# Fitting a nanobody to a helical patch on a DUF4351 protein

The most distinctive residue of this site had no side chain at all. It was a glycine in a helix, and glycine leaves the backbone unusually open to a neighbour. It belonged to our target, a DUF4351 domain-containing protein from a Poribacteria bacterium.

The target sequence was: MQESSVYKHLVETAGEEYYQRGARQTAIQSIFRVLEFKFDVGAVQALKPVLETIYDVQLLQQLLDAALQAQSLEAFIRTLDLNNNE

The starting nanobody was: QWQLVESGGGLVQAGGSLRLSCTASGFTFSDYIMGWYRQTAGNEREWVAFIDTDGDTGYADSVKGRFTISRDNAKNTVYLQMNSLKPEDTAVYYCAASTIRYLGRYGIWQYWGQGTPVTVSS

Backbone model:
Amino acid sequence: MQESSVYKHLVETAGEEYYQRGARQTAIQSIFRVLEFKFDVGAVQALKPVLETIYDVQLLQQLLDAALQAQSLEAFIRTLDLNNNE
Amino acid sequence: QWQLVESGGGLVQAGGSLRLSCTASGFTFSDYIMGWYRQTAGNEREWVAFIDTDGDTGYADSVKGRFTISRDNAKNTVYLQMNSLKPEDTAVYYCAASTIRYLGRYGIWQYWGQGTPVTVSS
Repeated sequence: MQESSVYKHLVETAGEEYYQRGARQTAIQSIFRVLEFKFDVGAVQALKPVLETIYDVQLLQQLLDAALQAQSLEAFIRTLDLNNNE
Repeated sequence: QWQLVESGGGLVQAGGSLRLSCTASGFTFSDYIMGWYRQTAGNEREWVAFIDTDGDTGYADSVKGRFTISRDNAKNTVYLQMNSLKPEDTAVYYCAASTIRYLGRYGIWQYWGQGTPVTVSS
């Protein structure tokens, strides 16, 4: 039996992990860009560590949609609290 | 009653330096994220810097590398060291404070100071 199937799995796992990390960072950065365009930059910057605790890329993409629709930073944060409490 | 009092503003030549101070009372200072904002006449307040309870900092692009925010929890004071000042830095500078929980719940700063004027002449 060749060791190539084990090697192939390790490479694919590392590639998937790298992809997920990149997708997560892009989603977080997009959320910040939207919020900073619409609302108080200082408040958004000070809340950055809270958003960076979210690892689920699908949730982050839902939060990007919420950021686009929110009429206030408070409204966005209420959406964040509801999703994060699940 | 809470209080935030800024000081250290004044007139300075371009290229010069100033250090602003903001002294807090009436709340547990070490639990609060501190920020600096500035405002020119007829414009909205512009964020300058923050420092959180762990000492992590953030800066607006326009001041990065020239301004440094710091805190001394023993003196209930946050500082803004402003170096290489430009005429564009002329503004009234305001101190702001909030807990992470209040900021996270409401998305706005909880307390504001009265401001200290800074004029940078060419």

All structures and binding effects here were computed, not measured, and may be mistaken. Residues are numbered sequentially along each chain, without an antibody scheme. Every mutation was in the nanobody, and each mutant was built on the current lead and compared with it. At the outset, that lead had no reliable placement on the target.

## CDR3 and its neighbours in CDR1 and CDR2

The first mutant, I33→H + Y106→A, ranked lower than the start. It put a polar ring in place of a hydrophobic CDR1 side chain and cut a CDR3 tyrosine down to a methyl group. Neither design docked convincingly, so no contact could explain the difference.

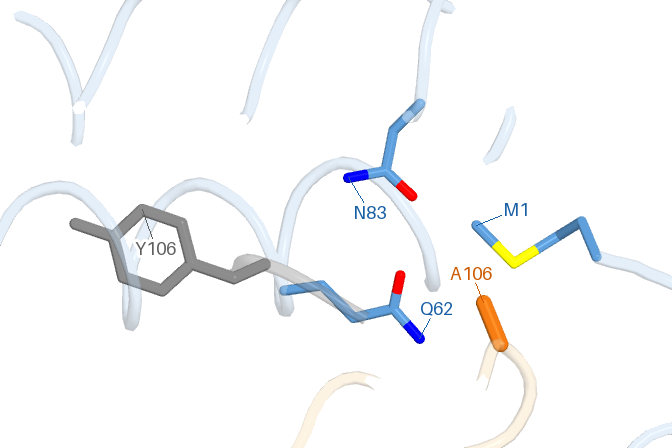
Y106→A is shown near target M1, Q62 and N83, with the old binder laid onto the new pose, the old side chain gray, the new one orange and target residues blue. In every panel, a dashed line is a polar contact in that particular model; the text goes by what most predictions agree on, which may be fewer bonds.

With I100→T + Y106→E, predicted affinity decreased. Both mutations made CDR3 more polar: threonine kept isoleucine's branching but added a hydroxyl, and glutamate replaced a ring with a negative charge. The binding mode stayed undefined.

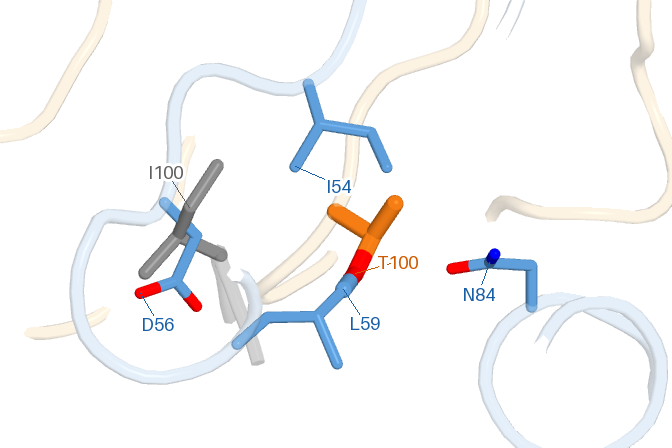
I100→T is shown near target I54, D56, L59 and N84, with the old binder laid onto the new pose.

F50→P + G107→Q was inferior by the score. Proline removed an aromatic ring and a backbone hydrogen-bond donor from CDR2, while glutamine added polar bulk to CDR3. Either might have strained the nanobody, but there was no trustworthy complex in which to check.

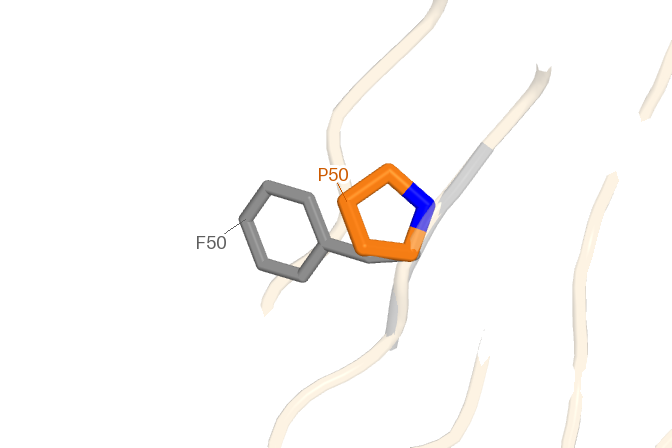
F50→P is shown with the old binder laid onto the new pose and no target residue close enough to draw.

L103→Y + Y106→K was predicted to be damaging. CDR3 gained a ring at one position and traded a ring for a positive charge at another, still without settling on the target. The starting sequence remained the current lead.

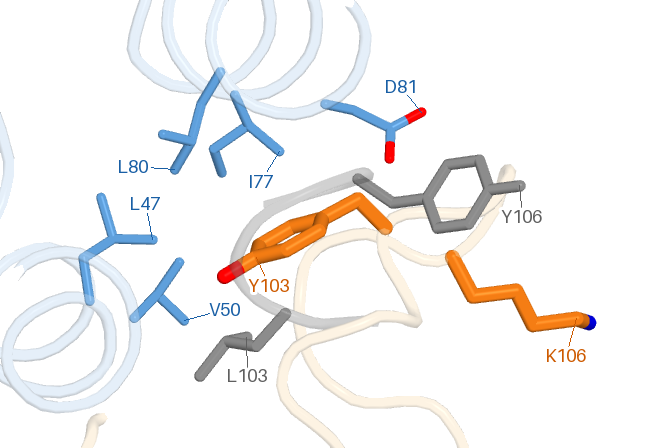
L103→Y + Y106→K is shown near target L47, V50, I77, L80 and D81, with the old binder laid onto the new pose.

## CDR3 and the target around A43 and L47

For G104→L + I108→K, predicted affinity increased, and this mutant became the current lead. An interface could now be read. The new L104 rested against target L47, while K108 only grazed target A43. Elsewhere, binder L103 met target A43 and L47, binder I100 met target V50, and binder W109 lay on the target's glycine, G42.

A leucine offers a hydrophobic patch surface that glycine cannot, and a lysine at the rim can keep its charge in water. Both were plausible benefits, but the mutations came together, so neither could take the credit alone.

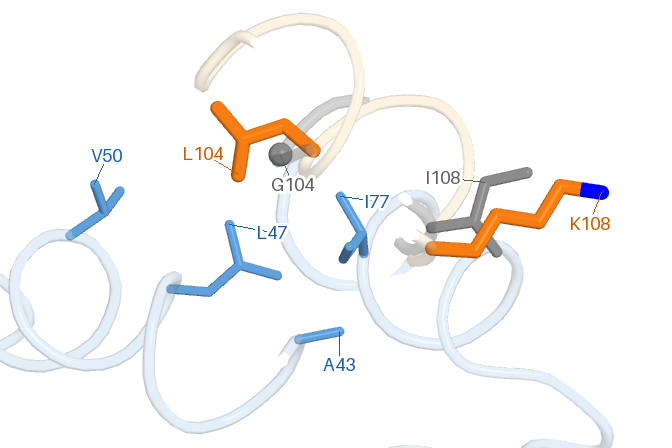
G104→L + I108→K is shown with target A43, L47, V50 and I77.

L103→V, on its own, ranked far lower. The leucine had lain against target A43 and L47, and with valine the nanobody lost its defined placement. Valine is one carbon shorter and branches closer to the backbone, so this lead seemed to depend on leucine's reach or shape.

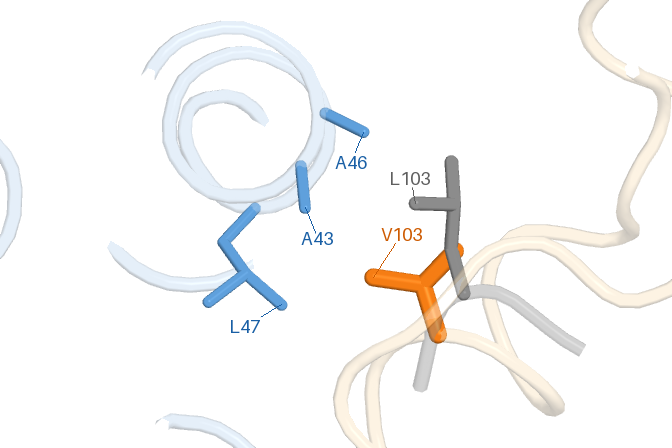
L103→V is shown with target A43, A46 and L47.

L103→V + G107→A was predicted to be severely damaging. Besides shortening the leucine, it added a methyl group where binder G107 had skimmed target A43 and L73. No dependable pose emerged, and the alanine did not make up for the valine in this setting.

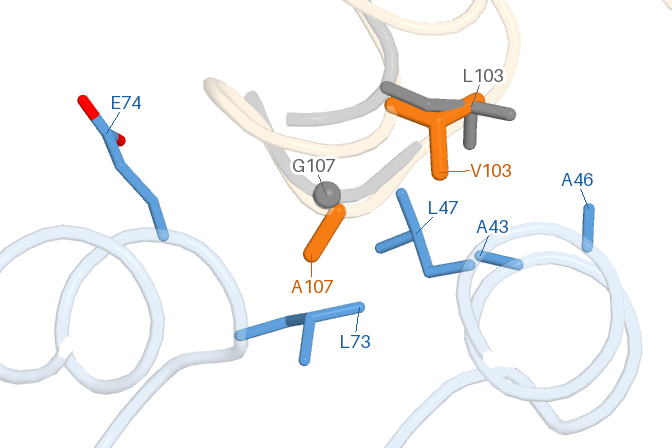
L103→V + G107→A is shown on the earlier design's pose, with target A43, A46, L47, L73 and E74.

Predicted affinity was much lower for L103→V + Y106→H. Binder Y106 had only brushed target E74, and the mutant carrying the smaller histidine ring could not be placed with confidence. Since the valine alone had produced a large drop, this said little about histidine.

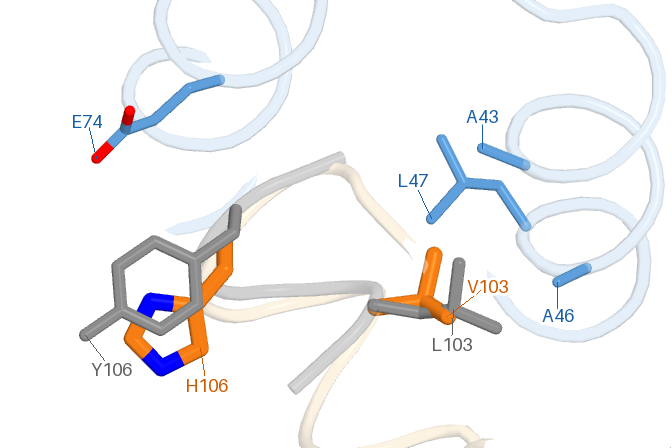
L103→V + Y106→H is shown with target A43, A46, L47 and E74.

## CDR2, CDR3 and the target around Q45

G58→K + L103→V ranked lower than the current lead. G58, in CDR2, had made no lasting contact with the target, whereas L103 had touched target A43 and L47. The drop was milder than with valine alone, hinting that the lysine offset some of the cost, although the pose was too uncertain to show how.

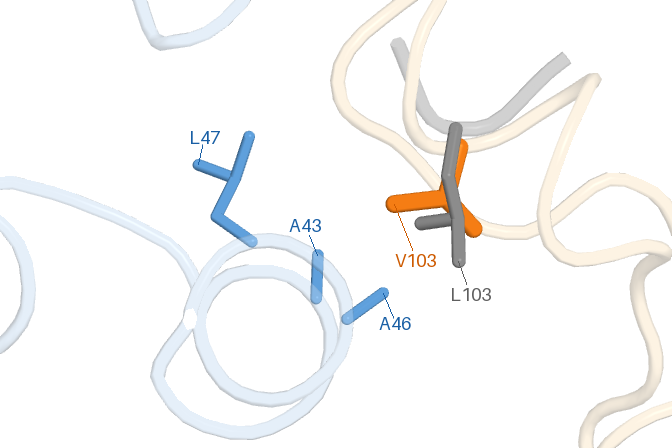
L103→V is shown beside target A43, A46 and L47.

F50→M + G107→A was inferior by the score. The ring of binder F50 had covered target Q45 and A46, and binder G107 had sat lightly by target A43 and L73. With a flexible methionine in CDR2 and an extra methyl in CDR3, the docking became unreliable, and the two effects could not be separated.

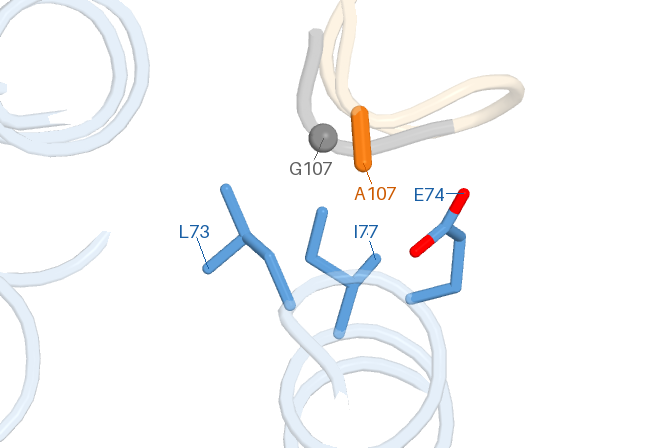
G107→A is shown with target L73, E74 and I77.

F50→M + G58→K was predicted to be advantageous, and both mutations were carried forward. M50 kept the contact with target Q45 but gave up target A46. K58 also reached Q45, where the glycine had offered nothing steady. Long, flexible side chains can lie alongside a glutamine, which may have suited this spot.

There were losses too: binder I100 left target V50, binder L103 left target L47, and binder W109 left target G42. The contacts therefore explained the gain only in part.

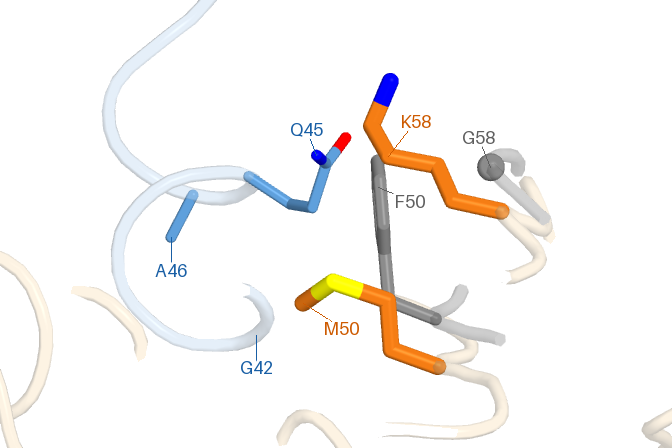
F50→M + G58→K is shown with target G42, Q45 and A46.

## The base of CDR3

With S98→T, predicted affinity was higher, and the mutant took over as the current lead. Neither serine nor threonine held a contact with the target. Yet binder M50 gained target G42 and A46, and binder L103 recovered target L47. Threonine's extra methyl restricts the local backbone, so it may have helped indirectly, by adjusting how the loop and its neighbours were presented.

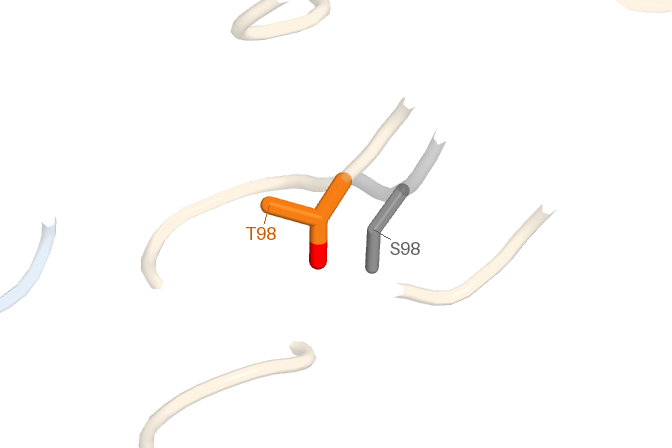
S98→T is shown with no target residue near enough to draw.

## CDR3 between target L47 and L73

L104→I + G107→F ranked far lower. L104 had leaned on target L47, and G107 had been just within reach of target A43, L73 and I77. Afterwards there was no clear binding mode. A phenyl ring may have been too large for the glycine's space, though the altered branching at 104 could also have contributed.

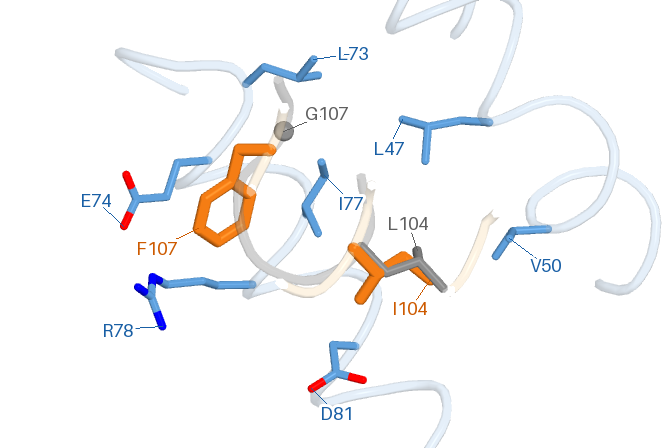
L104→I + G107→F is shown with target L47, V50, L73, E74 and I77 among the surrounding residues.

L103→V + G107→A, now made on the updated sequence, was superior by the score and became the current lead. V103 retained target A43 and L47 while letting go of target A46. A107 turned the glycine's glancing contacts into packing against target L73 and E74. In addition, binder I100 reached target P49, and binder W109 formed a hydrogen bond to the backbone of target G42.

This same pair had ranked far lower before M50, K58 and T98 were present. Perhaps those residues had seated the nanobody so that a shorter side chain at 103 and a slightly larger one at 107 fitted together. Whatever the mechanism, the pair's value depended on the rest of the binder.

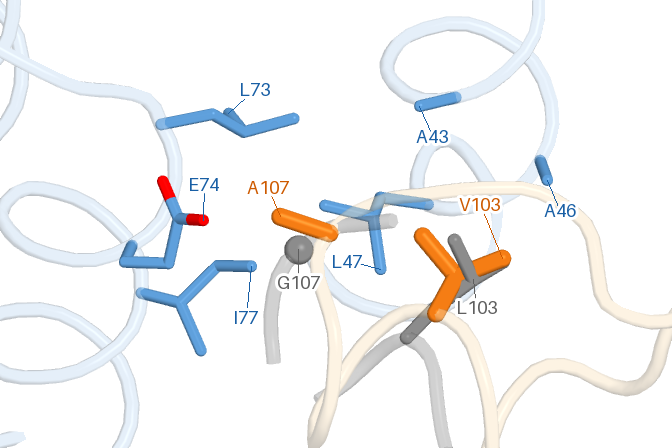
L103→V + G107→A is shown with target A43, A46, L47, L73, E74 and I77.

Predicted affinity decreased with L104→I + Y106→Q. Leucine had nestled against target L47 and V50, whereas isoleucine only skimmed those residues and target I77. At binder position 106, glutamine brushed target E74 just as tyrosine had. The looser packing at 104 was the likelier cause, though it was not tested alone: isoleucine has leucine's atoms but carries more of its bulk near the backbone.

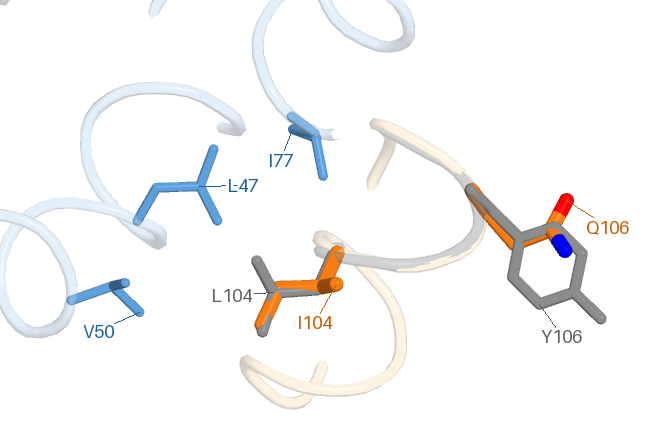
L104→I + Y106→Q is shown with target L47, V50 and I77.

## The binder residues around target G42

K108→V + W109→N was predicted to be strongly damaging. K108 had scarcely met target A43, but W109 had both covered target G42 and hydrogen-bonded to its backbone. The mutant had no convincing pose. Asparagine can donate a hydrogen bond but lacks the reach and broad face of an indole, so losing tryptophan probably mattered, although removing the lysine's charge may have too.

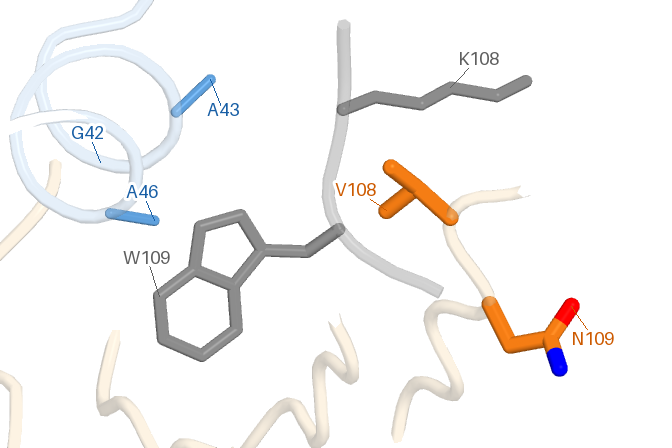
K108→V + W109→N is shown on the earlier design's pose, with target G42, A43 and A46.

M50→T + A107→F was far inferior by the score. Methionine had stretched across target G42, Q45 and A46, and alanine had fitted against target L73 and E74. With both replaced, the placement became uncertain. Threonine was plausibly too short for the first role and phenylalanine too bulky for the second.

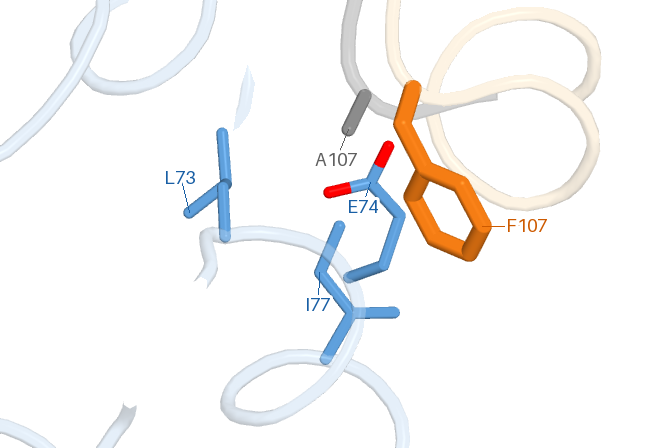
A107→F is shown on the earlier design's pose, with target L73, E74 and I77.

## The interface as a whole

The best design carried F50→M + G58→K + S98→T + L103→V + G104→L + G107→A + I108→K. It ranked far higher than the start, and its interface was predicted with moderate confidence.

Its sequence was: QWQLVESGGGLVQAGGSLRLSCTASGFTFSDYIMGWYRQTAGNEREWVAMIDTDGDTKYADSVKGRFTISRDNAKNTVYLQMNSLKPEDTAVYYCAATTIRYVLRYAKWQYWGQGTPVTVSS

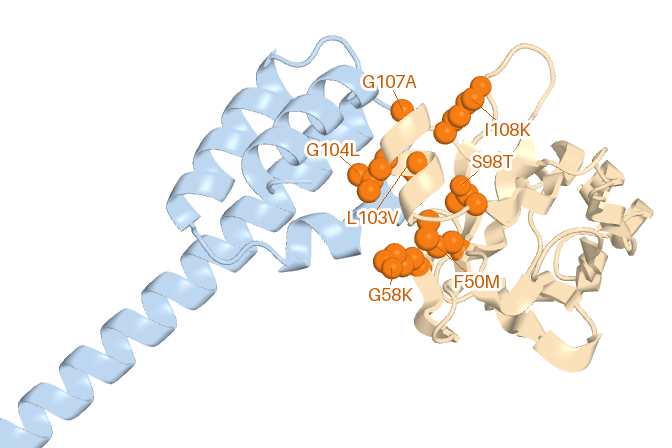
The whole complex is shown with the target pale blue, the binder pale orange and the side chains that differ from the start as orange spheres.

So what did this target want? Around its G42 and Q45, the predictions favored broad rings and long, flexible side chains. Binder W109 lay on the glycine and bonded to its backbone, M50 spanned target G42, Q45 and A46, and K58 flanked target Q45. Two framework residues, never mutated, completed that side: binder Y37 hydrogen-bonded to target D40, and binder W47 covered target V41, G42 and Q45.

On the hydrophobic patch, the predictions favored aliphatic CDR3 residues of the proper shape: I100 on target P49, V103 on target A43 and L47, L104 on target L47 and V50, and a small A107 against target L73 and E74. Behind them, threonine was preferred to serine at binder position 98.

They argued against phenylalanine at 107, isoleucine at 104, threonine at 50 and the loss of W109, although each was seen only alongside another mutation. They also argued against shortening binder position 103 without its supporting residues: valine was favored there only with A107, once M50, K58 and T98 were in place.